Client: The target is a Restriction endonuclease type IV Mrr domain-containing protein from unclassified Acidobacteriota, possibly just one domain of it.

Target sequence: MLTAAVIGTYGEVHATAWLRANGWRCYRNTQLPGATDIEAAAGTRSLLVQVKTAIWPNFPASLSGEEKRSIVARANRNQKEAWLAQLQINREGALVGSITWTKLN

Starting nanobody, numbered sequentially: QVQLVESGGGLVRPGGSLRLSCAASGSISRFDDLGWYRQAPGKQRELVARIVGGIVITYADSVKGRFTISRDNAKNAVYLQMNSLKPEDTAVYYCNAEENTPDFPDYWGQGTQVTVSS

Consultant: Every structure and change in binding here is a computed prediction, not an experimental observation.

Client: What happens with D32Q, T58L, E98W and F104Q in the nanobody?

Consultant: This design is predicted to bind more weakly, and it has no reliable pose. At the start, D32 in CDR1 forms salt bridges with target R20 and R28, E98 in CDR3 pairs with R20, F104 packs against target R25, C26, Y27 and A41, and T58 grazes target A17. Removing two acids that face arginines is a plausible cause, though no mutation is isolated.

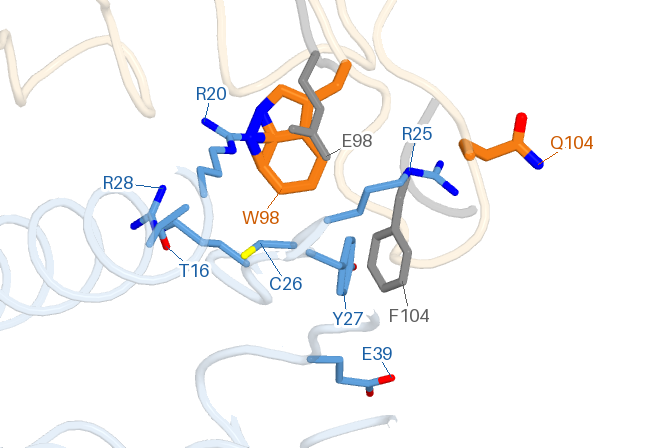
F104Q and E98W near target R20, R25, Y27 and R28, with old side chains gray, new ones orange and target residues blue. Here and below, any dashes link polar atoms that lie close in one sampled model; some don't hold up in repeat predictions, and the text doesn't count them.

Client: How about R50S, I57T, E98D and T101G?

Consultant: The design outperforms the start in silico and becomes the running best. The pose shifts: T57 in CDR2 makes a backbone hydrogen bond to target Y10, framework Y37 and L47 settle on target A17, and D33 gains a salt bridge to target R28. D98 keeps the bridge to target R20, while D32 loses its own and V52 leaves target T16 and A17. S50 and G101 make only slight contact. Removing the bulky, positive R50 from beside target R20 may permit the shift, but the four mutations share the credit.

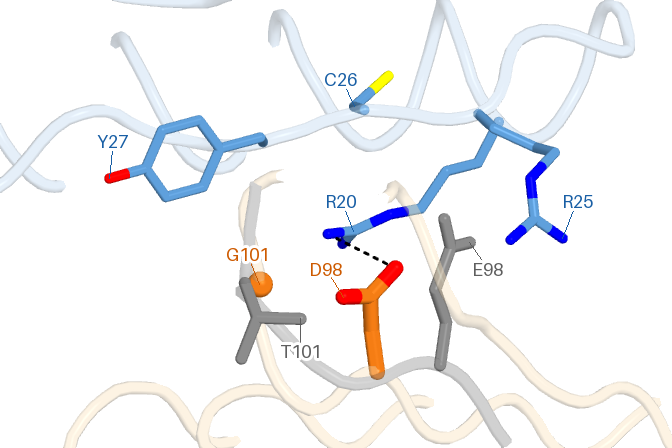
E98D and T101G with target R20, R25, C26 and Y27.

Client: And Y59K on top of that?

Consultant: Predicted binding is tighter, so K59 is carried forward. The tyrosine only brushes target A94, and the lysine brushes A94 and L95. Its CDR2 neighbors rearrange: I55 packs against target Y10 and T57 against target V13 and H14, while V56 and T58 leave Y10 and T58 loses a hydrogen bond to target G93. The benefit may come from reseating the loop.

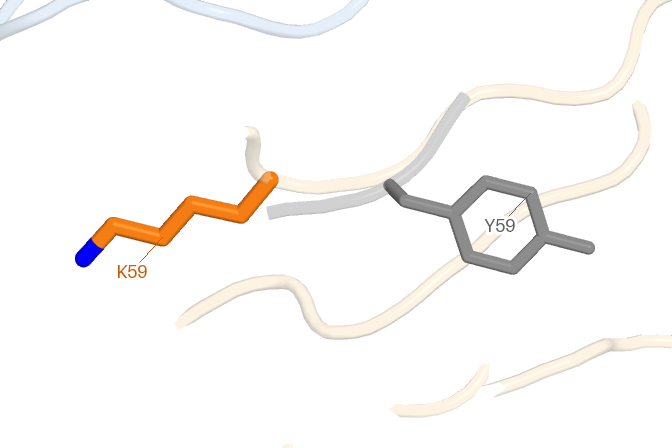
Y59K, with the old binder laid onto the new pose and no target residue close enough to draw.

Client: What does G101R do in CDR3?

Consultant: It outperforms the running best in silico and is kept. Glycine and arginine both just skim target Y27, and nothing else changes at the interface, so the contacts do not explain the gain.

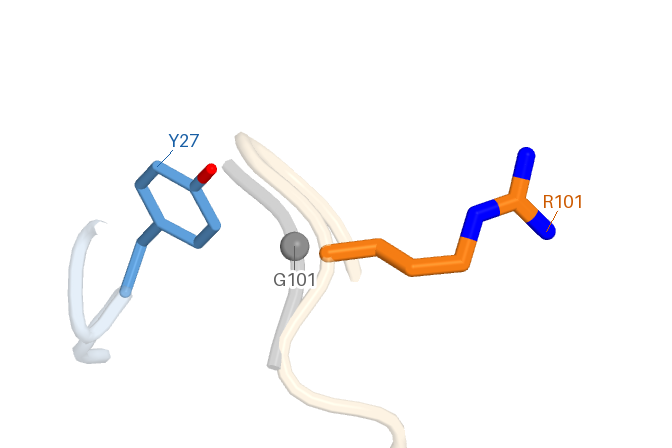
G101R beside target Y27.

Client: Suppose we combine D32G, D33H, N100R and F104W.

Consultant: That design is predicted to bind much more weakly, with no dependable placement on the target. It gives up the salt bridges from D32 to target R28 and from D33 to target R20 and R28. It also replaces N100, which packs against target Y27 and R28 and hydrogen-bonds to the R28 backbone. F104 has little contact to lose. Stripping acids and adding an arginine probably suits this positive patch poorly.

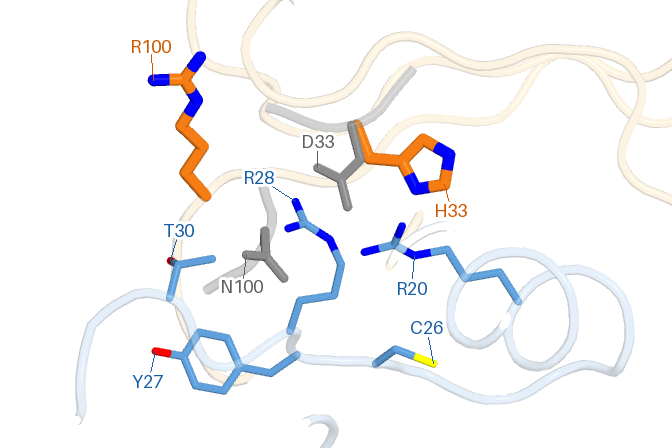
N100R and D33H, with the variant laid onto the earlier pose, near target R20, Y27, R28 and T30.

Client: What about V52Y, I55N, K59I and N96Y?

Consultant: They underperform the running best in silico. Y52 retains target V13 and trades target R28 for T9, and Y96 adds packing and a hydrogen bond to target R20. But D98 stops packing against R20, N55 lacks the isoleucine's hold on target T9 and Y10, and I59 lacks the lysine's contact with target L95. The lost packing may outweigh the additions, which include a salt bridge from K64 to target E92.

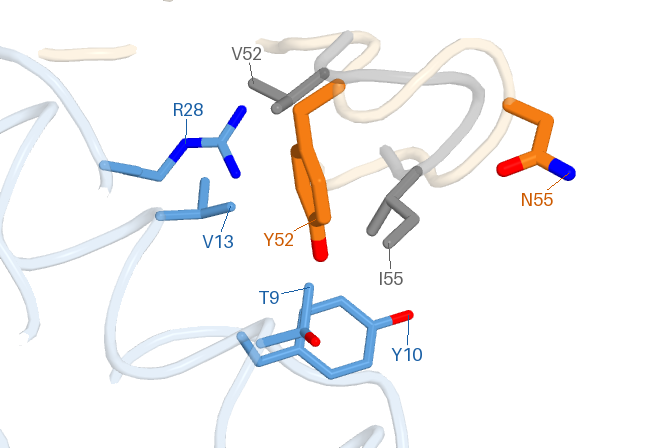
V52Y and I55N with target T9, Y10, V13 and R28.

Client: How do T57V, D98S, N100G and P105V fare?

Consultant: The prediction is for far weaker binding. V57 covers target Y10, V13 and H14 just as threonine does, and position 105 has little contact either way. S98, however, offers target R20 a hydrogen bond in place of a salt bridge, and G100 loses the packing and backbone bond at target Y27 and R28. Those are the likeliest costs, even though D106 picks up a bridge to R20.

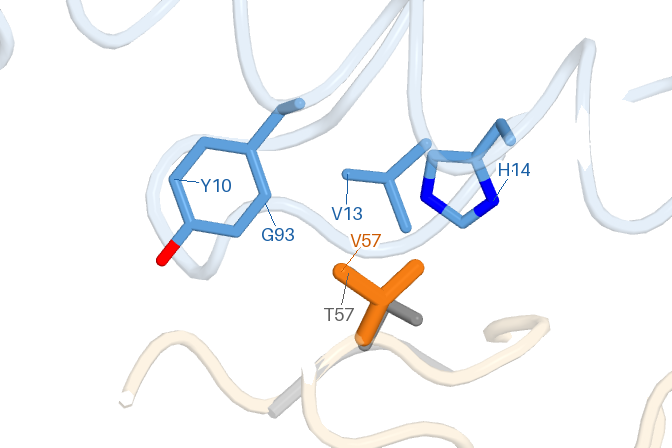
T57V with target Y10, V13, H14 and G93.

Client: And V52N alone?

Consultant: It is predicted to bind more weakly. The asparagine still lies against target V13 and now hydrogen-bonds to target R28, but D32 and D33 both lose their salt bridges to that arginine. The new polar group seems to compete for R28 in a way that valine cannot.

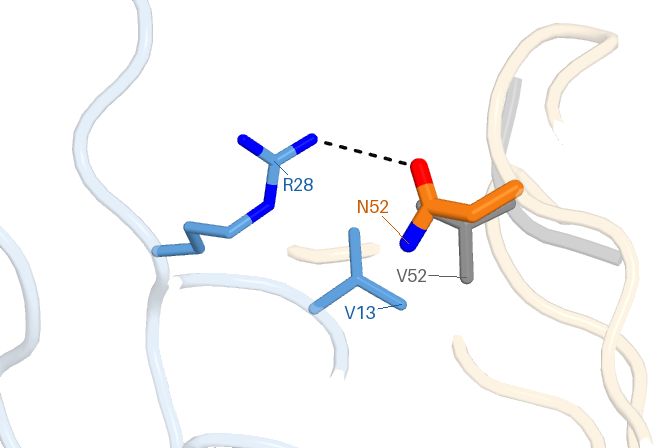
V52N with target V13 and R28.

Client: What comes of R101P?

Consultant: It underperforms by a wide margin in silico. Proline actually packs against target Y27, which arginine only skims, so the contacts do not account for the drop. Its rigid backbone, wedged between the binder's N100 and P102, may strain CDR3.

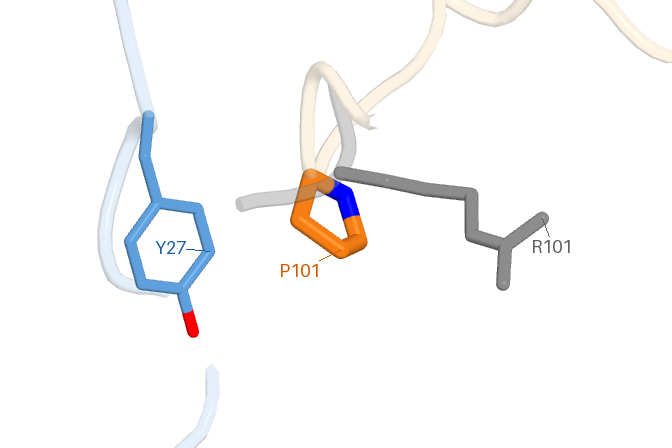
R101P beside target Y27.

Client: What if S50R restores the starting arginine?

Consultant: Predicted binding is much weaker, and the pose becomes uncertain. S50 makes only glancing contact with target V13, so its value is probably its small size. Arginine is accommodated in the starting pose, but in the shifted one it may crowd the target helix and bring positive charge near target R20.

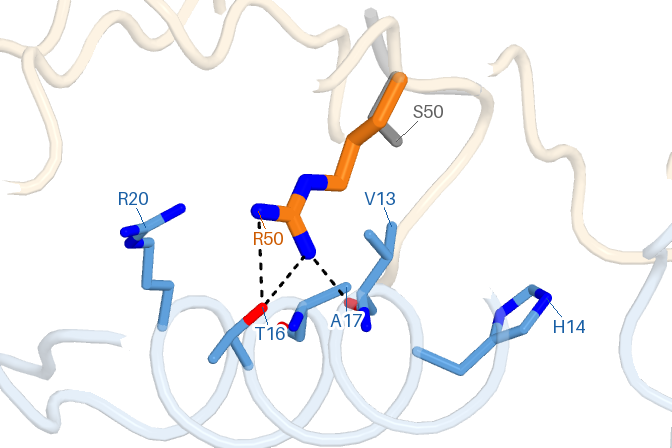
S50R with target V13, H14, T16, A17 and R20.

Client: Does D106E change anything?

Consultant: The design underperforms in silico. D106 hardly reaches target R20, whereas the longer glutamate forms a salt bridge with it and packs against target R25. The contacts look favorable and leave the result unexplained, although R20 already has the binder's D33 and D98 as partners.

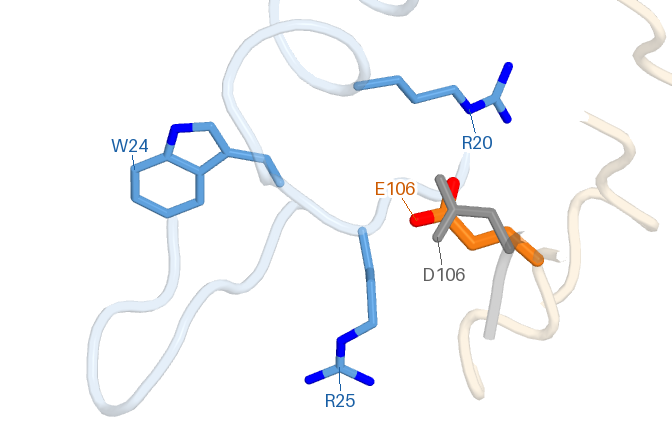
D106E with target R20, W24 and R25.

Client: How about D32S with T58L?

Consultant: This pair is predicted to bind more tightly and becomes the running best. S32 gives up the salt bridge to target R28. L58 loses a backbone hydrogen bond with target L95 and lightly touches target H14, A94 and L95. Leucine may suit that partly hydrophobic spot, and D33 still pairs with R28, but the contacts show no clear gain and neither mutation can be credited alone.

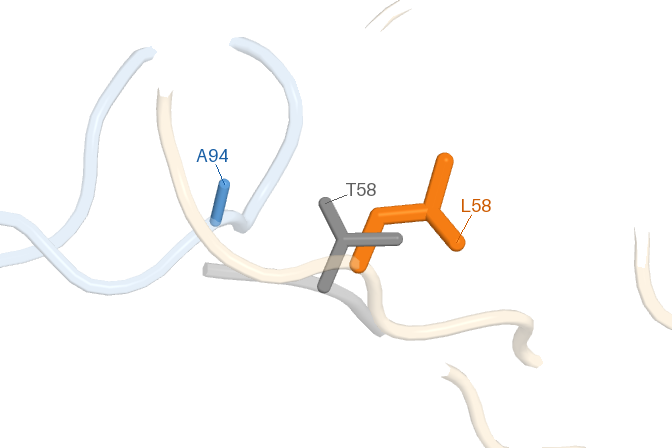
T58L beside target A94.

Client: And V52N together with R101G?

Consultant: In silico, they underperform the running best heavily. N52 keeps the valine's contact with target V13, and G101 stays at the edge of target Y27. Elsewhere, F104 gains packing on target R25, C26 and Y27, while P102 leaves Y27 and framework W108 leaves target A21. Both mutations go against earlier single-mutation results, so their costs may add up.

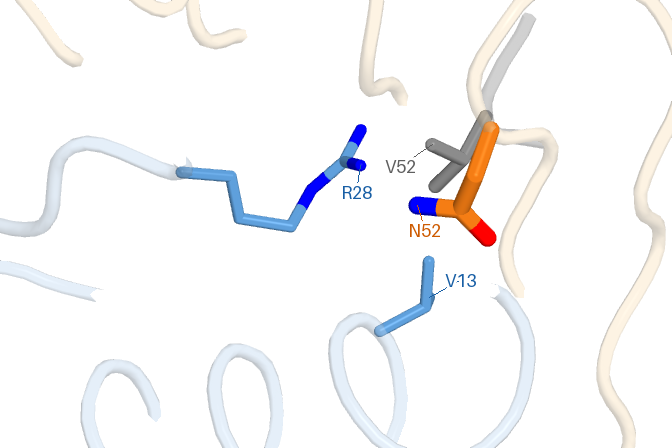
V52N near target V13 and R28.

Client: What do T57V, D98F, R101Q and D106V give?

Consultant: They give a design predicted to bind far more weakly. V57 adds target Y10 and V13 to its contact with H14, Q101 remains peripheral, and V106 has no lasting contact. F98 packs against target R20 and C26 but cannot form the salt bridge, while D33 loses packing on R20 and W108 on target A21. As with D98S, the missing charge is a reasonable suspect among several.

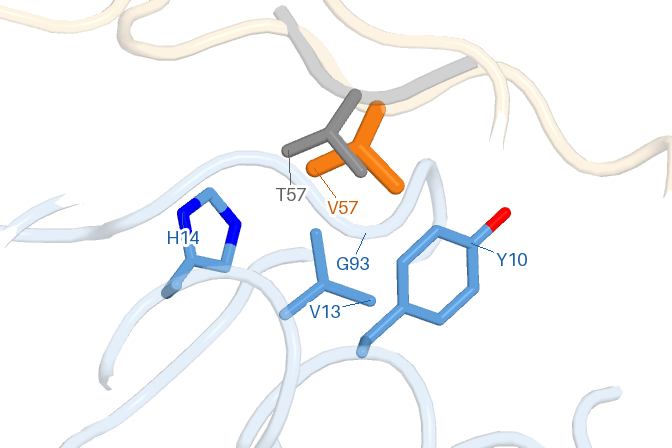
T57V near target Y10, V13, H14 and G93.

Client: What about S32R, L58V, P102V and D106K?

Consultant: Binding is predicted to be much weaker, and no trustworthy pose emerges. S32 and D106 sit at the fringes of target R28 and R20, respectively, so making them positive could cause repulsion. The design also replaces P102, which rests on target Y27, and shortens L58. The individual effects cannot be separated.

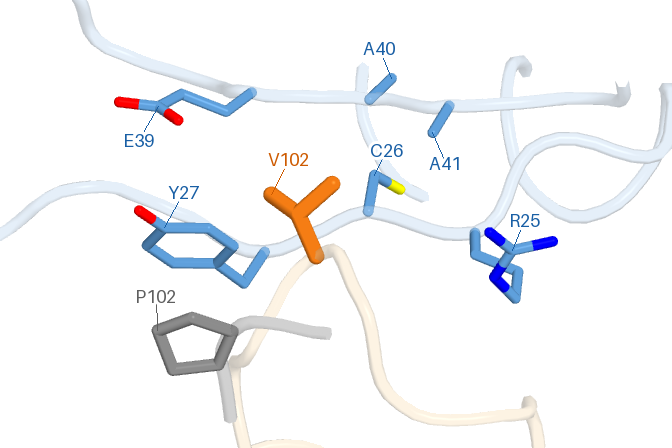
P102V with target R25, C26, Y27, E39, A40 and A41.

Client: And R101G by itself?

Consultant: It underperforms in silico, matching the earlier preference for arginine over glycine. Contact with target Y27 stays marginal, but W108 loses its packing on target A21. The effect may be indirect, with glycine loosening CDR3 and the framework that follows it.

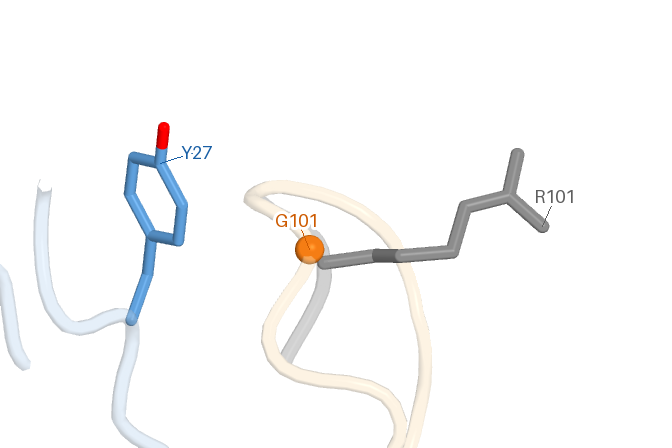
R101G beside target Y27.

Client: What if K59Y accompanies R101G?

Consultant: That design is predicted to bind much more weakly than the running best. Tyrosine, like lysine, only brushes target A94, and position 101 stays marginal. W108 again leaves target A21, while F104 gains target R25, C26 and Y27. The drop exceeds that of R101G alone, which supports lysine at 59, though its direct contacts do not show why.

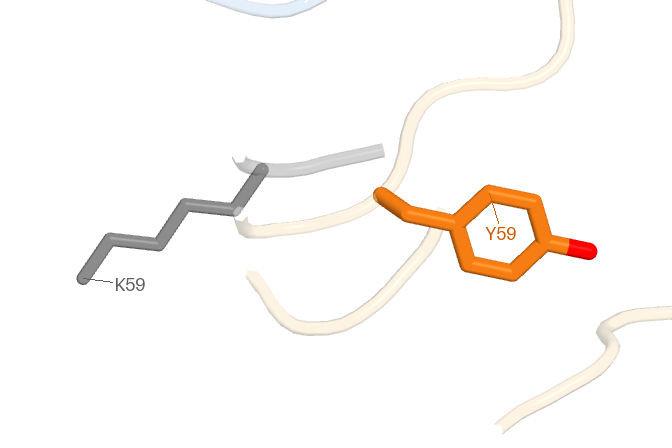
K59Y, with no target residue close enough to draw.

Client: How do S50R, L58T, N100D and R101S do?

Consultant: They underperform greatly in silico, leaving the pose unresolved. L58 and R101 have only light contacts, but N100 supplies packing on target Y27 and R28 and the hydrogen bond to the R28 backbone. Since S50R alone already has a similar effect, this says little about whether aspartate could serve at 100.

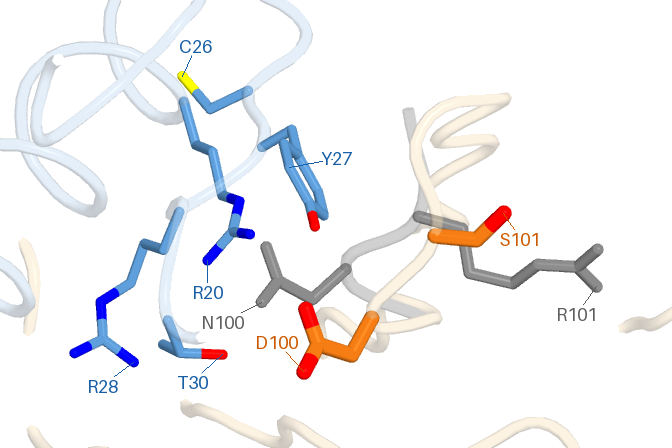
N100D and R101S with target R20, C26, Y27, R28 and T30.

Client: And L58F, K59Y, D98E and R101G?

Consultant: Much weaker binding is predicted, without a credible pose. K59Y and R101G are already costly together. F58 adds bulk beside target H14, A94 and L95, and E98 lengthens the acid that pairs with target R20, but neither can be judged separately.

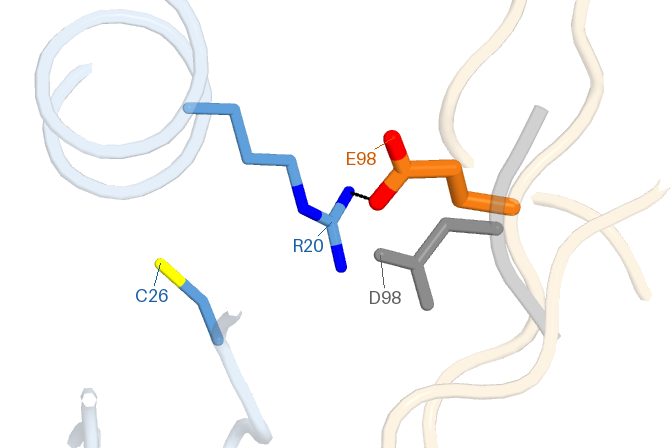
D98E with target R20 and C26.

Client: Which design is best overall?

Consultant: The one carrying D32S, R50S, I57T, T58L, Y59K, E98D and T101R relative to the start. It is predicted to bind far more tightly than the starting nanobody, with a confidently modelled interface.

Final sequence: QVQLVESGGGLVRPGGSLRLSCAASGSISRFSDLGWYRQAPGKQRELVASIVGGIVTLKADSVKGRFTISRDNAKNAVYLQMNSLKPEDTAVYYCNADENRPDFPDYWGQGTQVTVSS

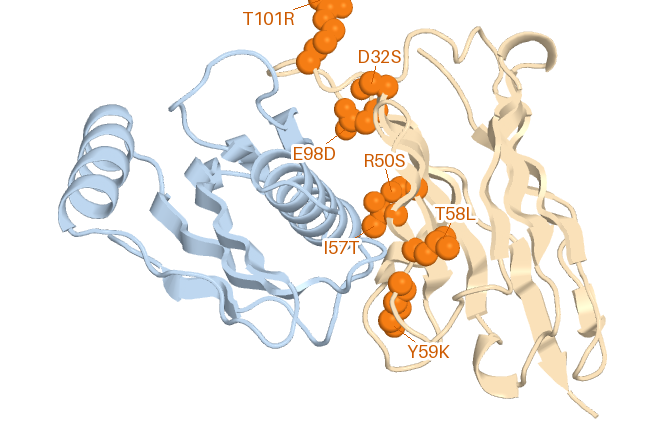
The whole final complex, with the target pale blue, the binder pale orange and side chains that differ from the start as orange spheres.

Client: So what does this target want from a binder?

Consultant: The predictions favor well-placed acids facing its arginines: D33 for target R20 and R28, D98 for R20, and D103 for target R25. The binder's N100 and P102 cover target Y27, with N100 also bonding to the R28 backbone.

Along the target helix, the favored surface is largely hydrophobic. The binder's V52, I55 and T57 meet target V13, Y10 and H14, respectively, and framework Y37, R45, L47 and W108 cover target A17 and A21. Framework K64 pairs with target E92. The predictions also prefer a small serine at 50, lysine at 59, arginine at 101, and S32 with L58 as a pair, although all have little direct contact.

They disfavor arginine at 50 in this pose, asparagine at 52, glycine or proline at 101, and glutamate at 106. Designs that remove the acid at 33 or 98, replace N100, or add positive charge at 32 and 106 also fare poorly, though that evidence comes only from combined mutations. An extra contact alone is no assurance of tighter predicted binding.